Designing a minibinder against a bacterial TrmH family RNA methyltransferase

A lone phenylalanine sits on a loop among arginines at this site on a bacterial TrmH family RNA methyltransferase, offering an aromatic ring on a largely positive surface. The structures and binding outcomes below are all computed predictions, with no measured affinities behind them.

Target sequence: MKNLKRNWKSKRKQMTTKQRKMHKINNGENLEDDIEIEFCLVLHRIRSAYNVGSMFRTADGIGVDKIFITGFTQSPSDKEYAFQTKAEKMLSKTALGADKYVAWERQRNITKVIERLKQDGFQVVALEQDGKSVDYKKFQPKKKLALIVGNEPRGIDKRILRKCDKIVEIPMRGSKKSLNVAVALGIAGYEIKSKLIGKFRQ

Starting binder: MKKLTKEQREEFDETKSDIRILLDDLKEIYDKGNPDPDEVELLVRFIEESFGELKKKGIIDPEKYEEIEDDVRDFFEKNGLEFRV

This is the structural model for those sequences.
Amino acid sequence: MKNLKRNWKSKRKQMTTKQRKMHKINNGENLEDDIEIEFCLVLHRIRSAYNVGSMFRTADGIGVDKIFITGFTQSPSDKEYAFQTKAEKMLSKTALGADKYVAWERQRNITKVIERLKQDGFQVVALEQDGKSVDYKKFQPKKKLALIVGNEPRGIDKRILRKCDKIVEIPMRGSKKSLNVAVALGIAGYEIKSKLIGKFRQ
Amino acid sequence: MKKLTKEQREEFDETKSDIRILLDDLKEIYDKGNPDPDEVELLVRFIEESFGELKKKGIIDPEKYEEIEDDVRDFFEKNGLEFRV
């Protein structure tokens, strides 16, 4: 099993798989709870560095295991703050340090990311309004899931949607046809994480 | 002139698509009138970074690269924008 790489300069200590199993057995949990859930996020063509930073903070709150930054999306910076660009500073400001705790990598080519995720056993799910989309609350995740959020304001293009296993939407019942992408991530991401925990950790 | 591998071809096509989307966004901002300077600056920077990435990696389909470069340059010149790639 591949471990997700971290972009932080030093690794945090983590419980090994063996240590997690022993801990669960000692607490009376059955071994089915040892199945590792994994939730990744793909930030595709996000124009706003403000929204990218906000989504890093939201991802940390959700417990996202790794973020893939694709297309022209602004990446976090390892420069000292004084030397960061305006966009890097905005991302850092809204992320409030979350960009240093959530593992991430940049890969311009989203198709390569999708292929890698599928090869690693991930269900690839797009958050988008589409004719083939299902209500995010009715969606049933698999234990390894990657959620794609994308392109302000154009949405995720059809070519990418066709490569996804599922498309989920947040139903819009007013006059507006879309939400801010960071808000949409918060709504769908927390619901999906809750389902992952409820379905595979109970 | 070097042939692109399949993987390099896909990366070129994806980056060209990024540039096309960014250019279309710029066109829409100008079509609405009174373009926001901060928004223009952001989109111009993304376009320039995208071209720079292709050049730095040497991932170029010459005919398709020239096509998108010409489209971007024509729009920038028409609207008084500097193209720094």

The phenylalanine is target Phe72, and nearby loops carry target Arg45, Arg47, Arg108 and Arg154. The 85-residue binder meets them with its first and second helices. Mutations always refer to the binder, and each design is built on and compared with the current lead, initially the starting sequence.

With p.Glu10Ser, in the first helix, predicted binding is stronger. The glutamate lies near the like charge of target Glu115, whereas serine hydrogen-bonds to target Asn109. Relief of repulsion and the new bond probably both contribute. This design becomes the current lead.

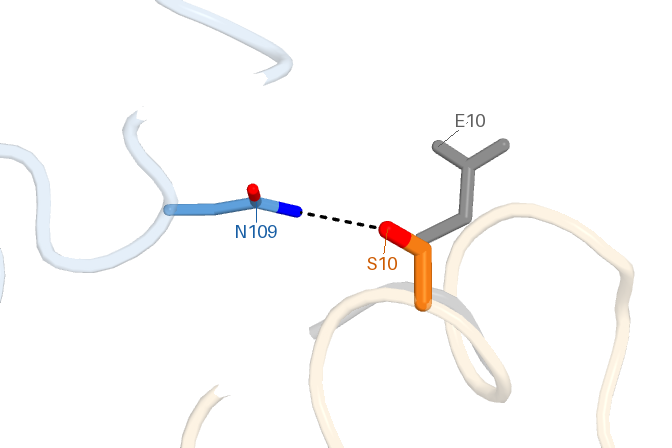
The p.Glu10Ser site beside target Asn109, with the old side chain gray, the new one orange and target residues blue. These views use one predicted model apiece and draw its polar contacts as dashes; the description keeps to bonds found in a majority of the models.

The combination p.Thr15Ile + p.Asp24Gln + p.Leu42Asp + p.Glu53Asp leaves predicted binding about the same. Ile15 rests on target Arg108 as threonine does, and Asp53 keeps the salt bridge to that arginine but not the packing. Gln24 settles against target Arg154, while Asp42 finds no stable partner and binder Phe46 leaves target Phe72. Gains and losses may cancel, and the lead stands.

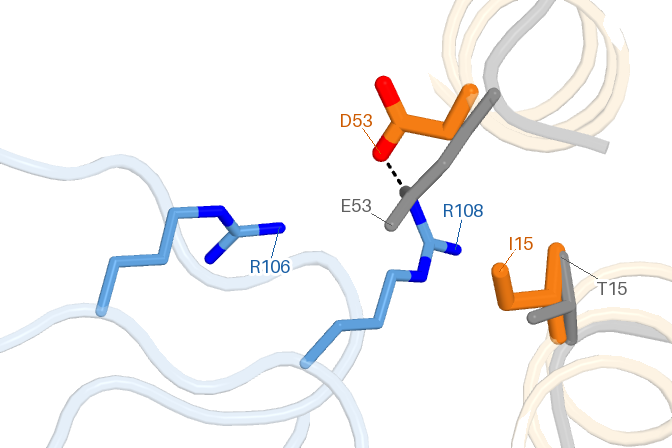
The p.Glu53Asp and p.Thr15Ile sites with target Arg106 and Arg108.

The mutation p.Glu11Asp is expected to help. Glutamate at this first-helix position only grazes target Asn109, but aspartate hydrogen-bonds to it and forms a salt bridge with target Lys112. The shorter side chain seems to place the same charge more usefully. Asp11 joins Ser10 in the current lead.

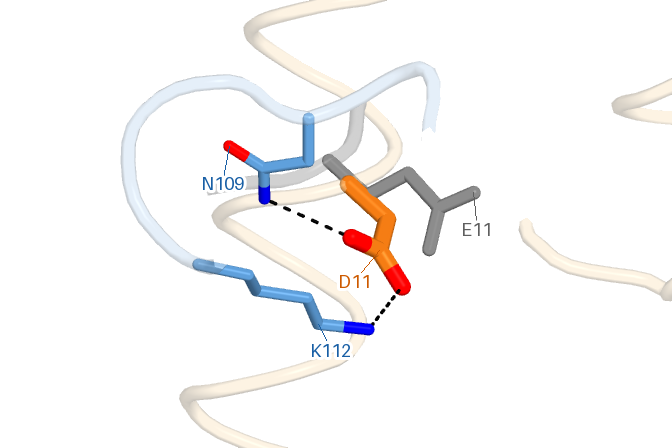
The p.Glu11Asp site with target Asn109 and Lys112.

For p.Leu22Phe + p.Asp24Glu + p.Asp25Thr + p.Leu42Met, predicted binding is much weaker. Thr25 lies against target Arg47 but cannot replace the aspartate's salt bridges to target Arg47 and Arg154. Phe22 still meets target Phe72, Glu24 remains marginal, and Met42 leans on target Arg47. The lost charge is a plausible cause, though it is not tested alone. The set is dropped.

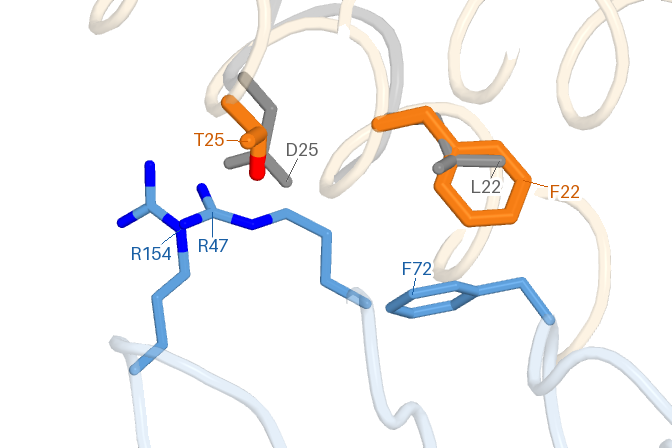
The p.Asp25Thr and p.Leu22Phe sites with target Arg47, Phe72 and Arg154.

Together, p.Ser10Asp + p.Asp11Glu + p.Leu42Asn + p.Lys56Glu are expected to hurt. Positions 10 and 11 give up their hydrogen bonds to target Asn109, and the salt bridge from position 11 to target Lys112 goes too. Asn42 gains a hydrogen bond to the backbone of target Arg47, apparently too little to compensate. Position 56 has no lasting contact either way, and the lead is kept.

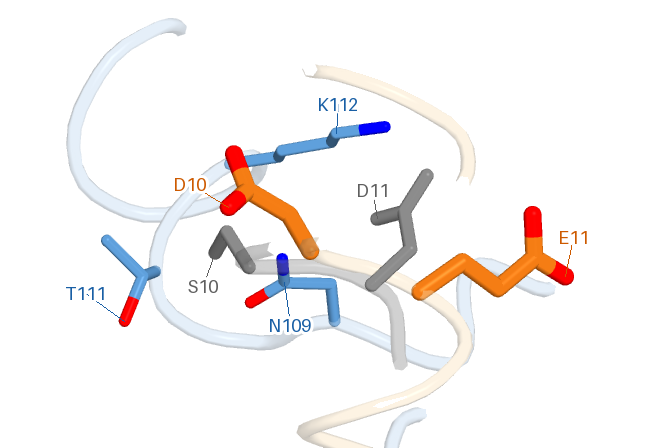
The p.Asp11Glu and p.Ser10Asp sites with target Asn109, Thr111 and Lys112.

In the second helix, p.Leu43Met makes little predicted difference. Both hydrophobic side chains lie against target Arg47, so they appear interchangeable here. Leucine stays.

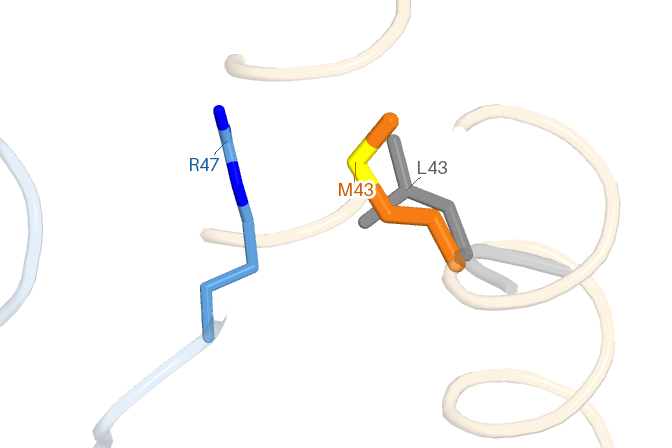
The p.Leu43Met site with target Arg47.

With p.Ser10Glu + p.Asp11Glu + p.Lys16Ser + p.Asn79His, predicted binding is far weaker. Glu10 again sits near target Glu115, and Glu11 reaches target Lys112, but neither hydrogen-bonds to target Asn109. Positions 16 and 79 make no steady contact before or after, and some packing shifts elsewhere. Undoing the earlier gains likely explains much of the loss, so the lead holds.

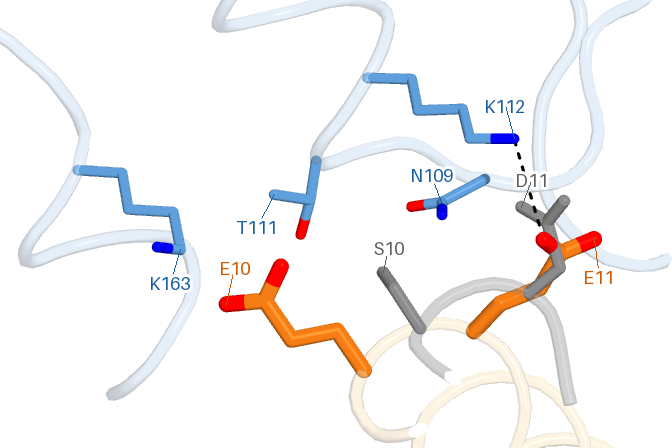
The p.Asp11Glu and p.Ser10Glu sites with target Asn109, Thr111, Lys112 and Lys163.

Predicted binding is essentially unchanged by p.Glu7Asp, early in the first helix. Glutamate packs against target Lys112 and pairs with its charge, while aspartate scarcely reaches it. That pairing seems dispensable, though the lead retains Glu7.

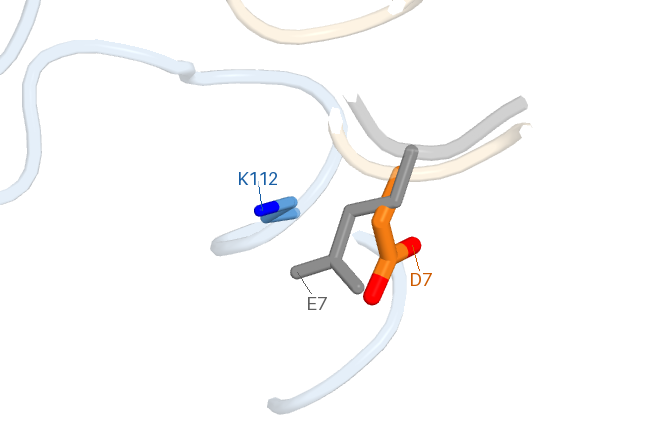
The p.Glu7Asp site with target Lys112.

The second-helix mutation p.Glu39Gly is expected to be neutral. Glycine loses the salt bridge to target Arg47 and makes no stable contact. Binder Asp25 also pairs with that arginine, which may make Glu39 redundant. The mutation is not carried forward.

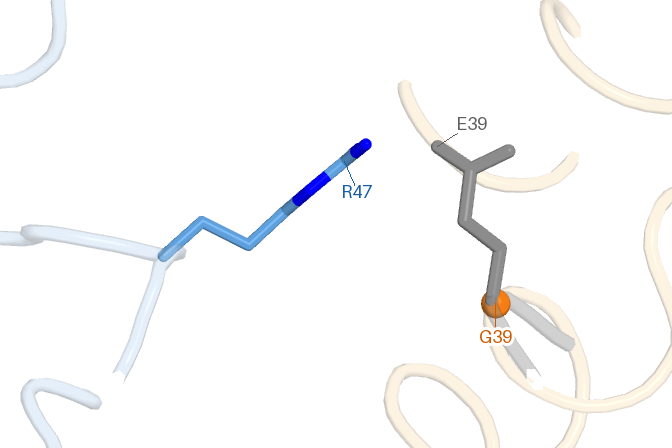
The p.Glu39Gly site with target Arg47.

With p.Glu7Tyr, predicted binding stays about level. Tyrosine keeps the packing on target Lys112 without the salt bridge. Among other shifts, binder Lys6 pairs with target Glu115 and binder Glu53 loses its salt bridge to target Arg108. Position 7 again looks tolerant, and the lead is unchanged.

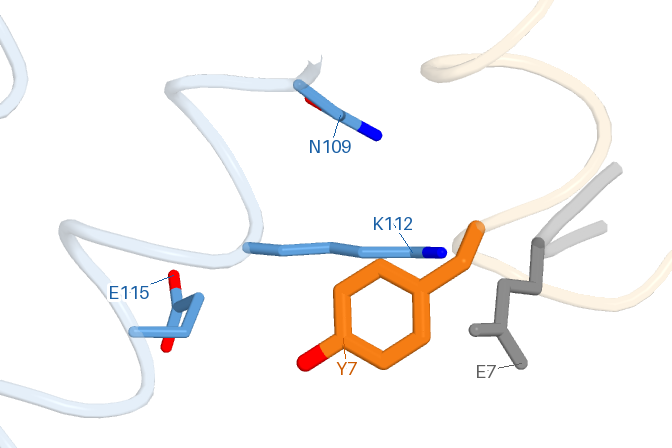
The p.Glu7Tyr site with target Asn109, Lys112 and Glu115.

The mutation p.Phe46Tyr, in the second helix, has little effect on predicted binding. Phenylalanine rests on target Phe72, whereas tyrosine hydrogen-bonds to the backbone of target Arg47 and touches target Ala87, as binder Leu42 now does too. This looks like an even trade and is not adopted.

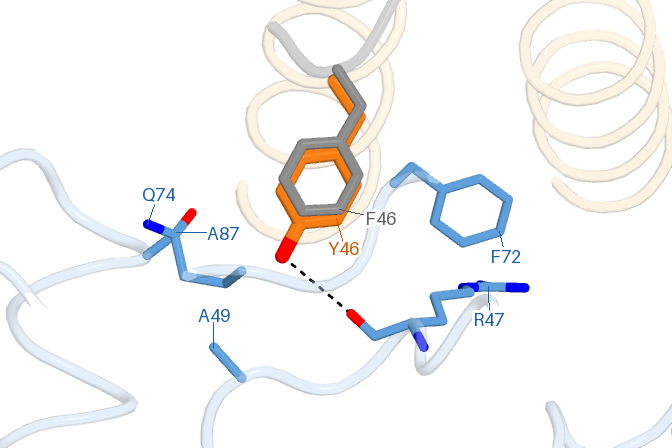
The p.Phe46Tyr site with target Arg47, Ala49, Phe72, Gln74 and Ala87.

By itself, p.Asp18Thr is expected to hurt badly. The aspartate, midway along the first helix, forms salt bridges with target Arg45 and Arg108 while nestling against target Gly71 and Phe72. With threonine, no reliable bound arrangement emerges, so its contacts cannot be described. A compact carboxylate between these arginines appears to anchor the complex, and Asp18 stays.

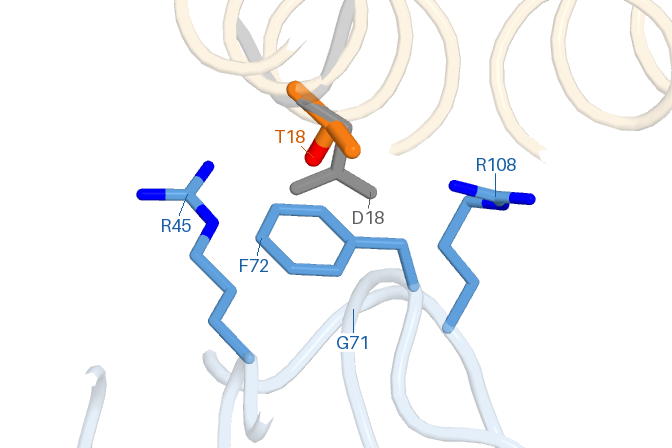
The p.Asp18Thr variant overlaid on the earlier design's pose, with target Arg45, Gly71, Phe72 and Arg108.

Predicted binding is weaker for p.Glu7Pro + p.Leu42Val + p.Leu43Met + p.Glu53Lys. Lys53 puts a positive charge beside target Arg108, where glutamate makes a salt bridge. Pro7 loses target Lys112, Val42 packs against target Ala87, and Met43 only brushes target Arg47. Binder Glu28 also stops pairing with target Arg154. Repulsion is a reasonable suspect, but proline could disturb the helix too. The design is set aside.

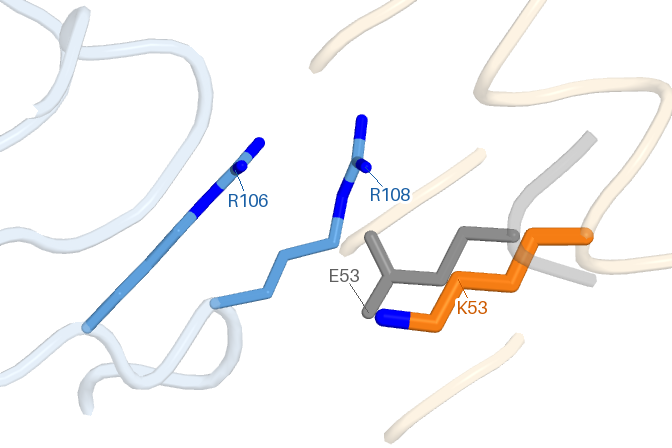
The p.Glu53Lys site with target Arg106 and Arg108.

On its own, p.Thr15Ile leaves predicted binding much as it is. Either branched side chain packs against target Arg108, suggesting that the hydroxyl matters little. The lead keeps threonine.

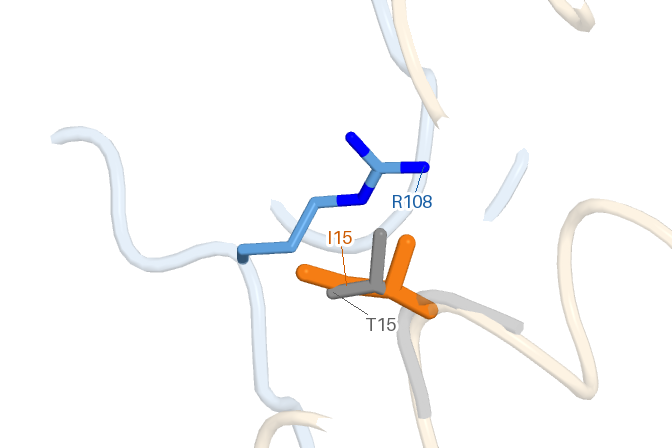
The p.Thr15Ile site with target Arg108.

The first-helix mutation p.Glu14Leu is expected to hurt. Leucine still touches target Asn109, and a backbone hydrogen bond to target Arg45 appears, but the salt bridges to target Arg45 and Arg159 vanish. Binder Glu53 also loses its pairing with target Arg108, and binder Lys57 comes near the like charge of target Lys112. Position 14 seems to need its negative charge, and Glu14 is retained.

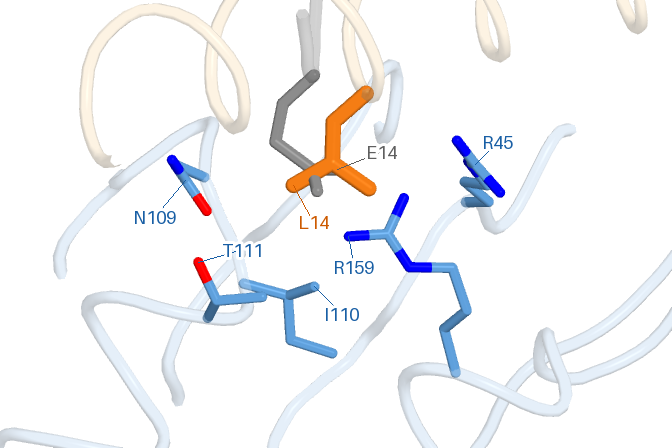
The p.Glu14Leu site with target Arg45, Asn109, Ile110, Thr111 and Arg159.

With p.Ser17Leu + p.Leu42Tyr + p.Phe46Leu + p.Glu53Tyr, predicted binding is stronger. Leu17 replaces a hydrogen bond to target Arg45 with packing, and Tyr53 lies against target Arg108 without the former salt bridge. Tyr42, where leucine hardly reaches the target, hydrogen-bonds to the backbone of target Arg47 and packs against target Ala87. Leu46 largely withdraws from target Phe72. At target Arg154, binder Ile21 gains packing while binder Glu28 loses its salt bridge. Covering the arginines' hydrocarbon stems may help, but no single mutation can be credited. The whole set enters the current lead.

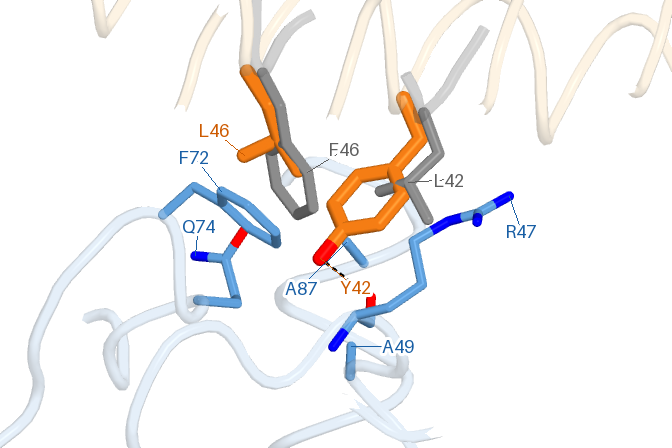
The p.Leu42Tyr and p.Phe46Leu sites with target Arg47, Ala49, Phe72, Gln74 and Ala87.

For p.Asp11Leu, predicted binding is weaker. Leucine touches target Asn109 but its side chain cannot make the aspartate's hydrogen bond. As with glutamate here, losing that bond is the likely cost, so Asp11 remains.

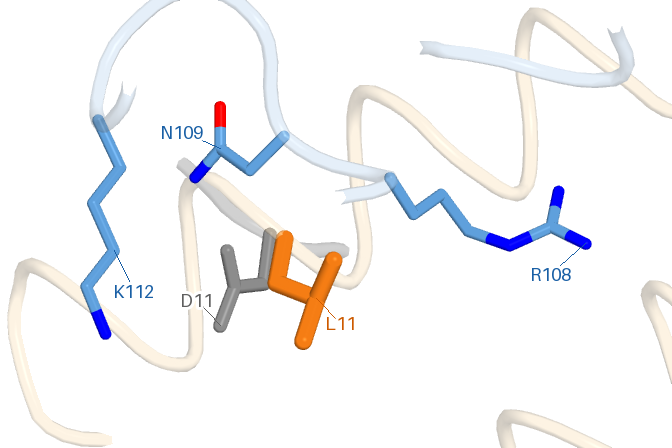
The p.Asp11Leu site with target Arg108, Asn109 and Lys112.

The best design overall carries p.Glu10Ser + p.Glu11Asp + p.Ser17Leu + p.Leu42Tyr + p.Phe46Leu + p.Glu53Tyr. Its interface is modelled with confidence, and its predicted binding is much stronger than that of the starting binder.

Final binder: MKKLTKEQRSDFDETKLDIRILLDDLKEIYDKGNPDPDEVEYLVRLIEESFGYLKKKGIIDPEKYEEIEDDVRDFFEKNGLEFRV

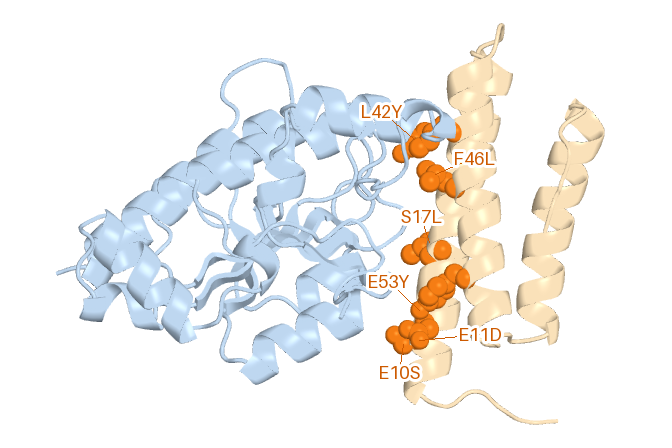
The whole final complex, with the target pale blue, the binder pale orange and side chains that differ from the start as orange spheres.

The predictions favor a binder whose first helix presents carboxylates to the target's arginines. Asp18, between target Arg45 and Arg108, has the strongest support, followed by Glu14 facing target Arg45 and Arg159. Asp25, facing target Arg47 and Arg154, probably belongs with them. Beside target Asn109, the preference is for short hydrogen-bonding side chains, Ser10 and Asp11.

Around these, binder Ile21 and Leu22 cover target Phe72, and Leu17, Tyr42, Leu46 and Tyr53 are favored as a group. Positions 7, 15, 39 and 43 tolerate the single substitutions tried. The predictions argue against removing the central acids, using glutamate at position 10, using glutamate or leucine at position 11 and, less certainly, placing a positive charge at position 53.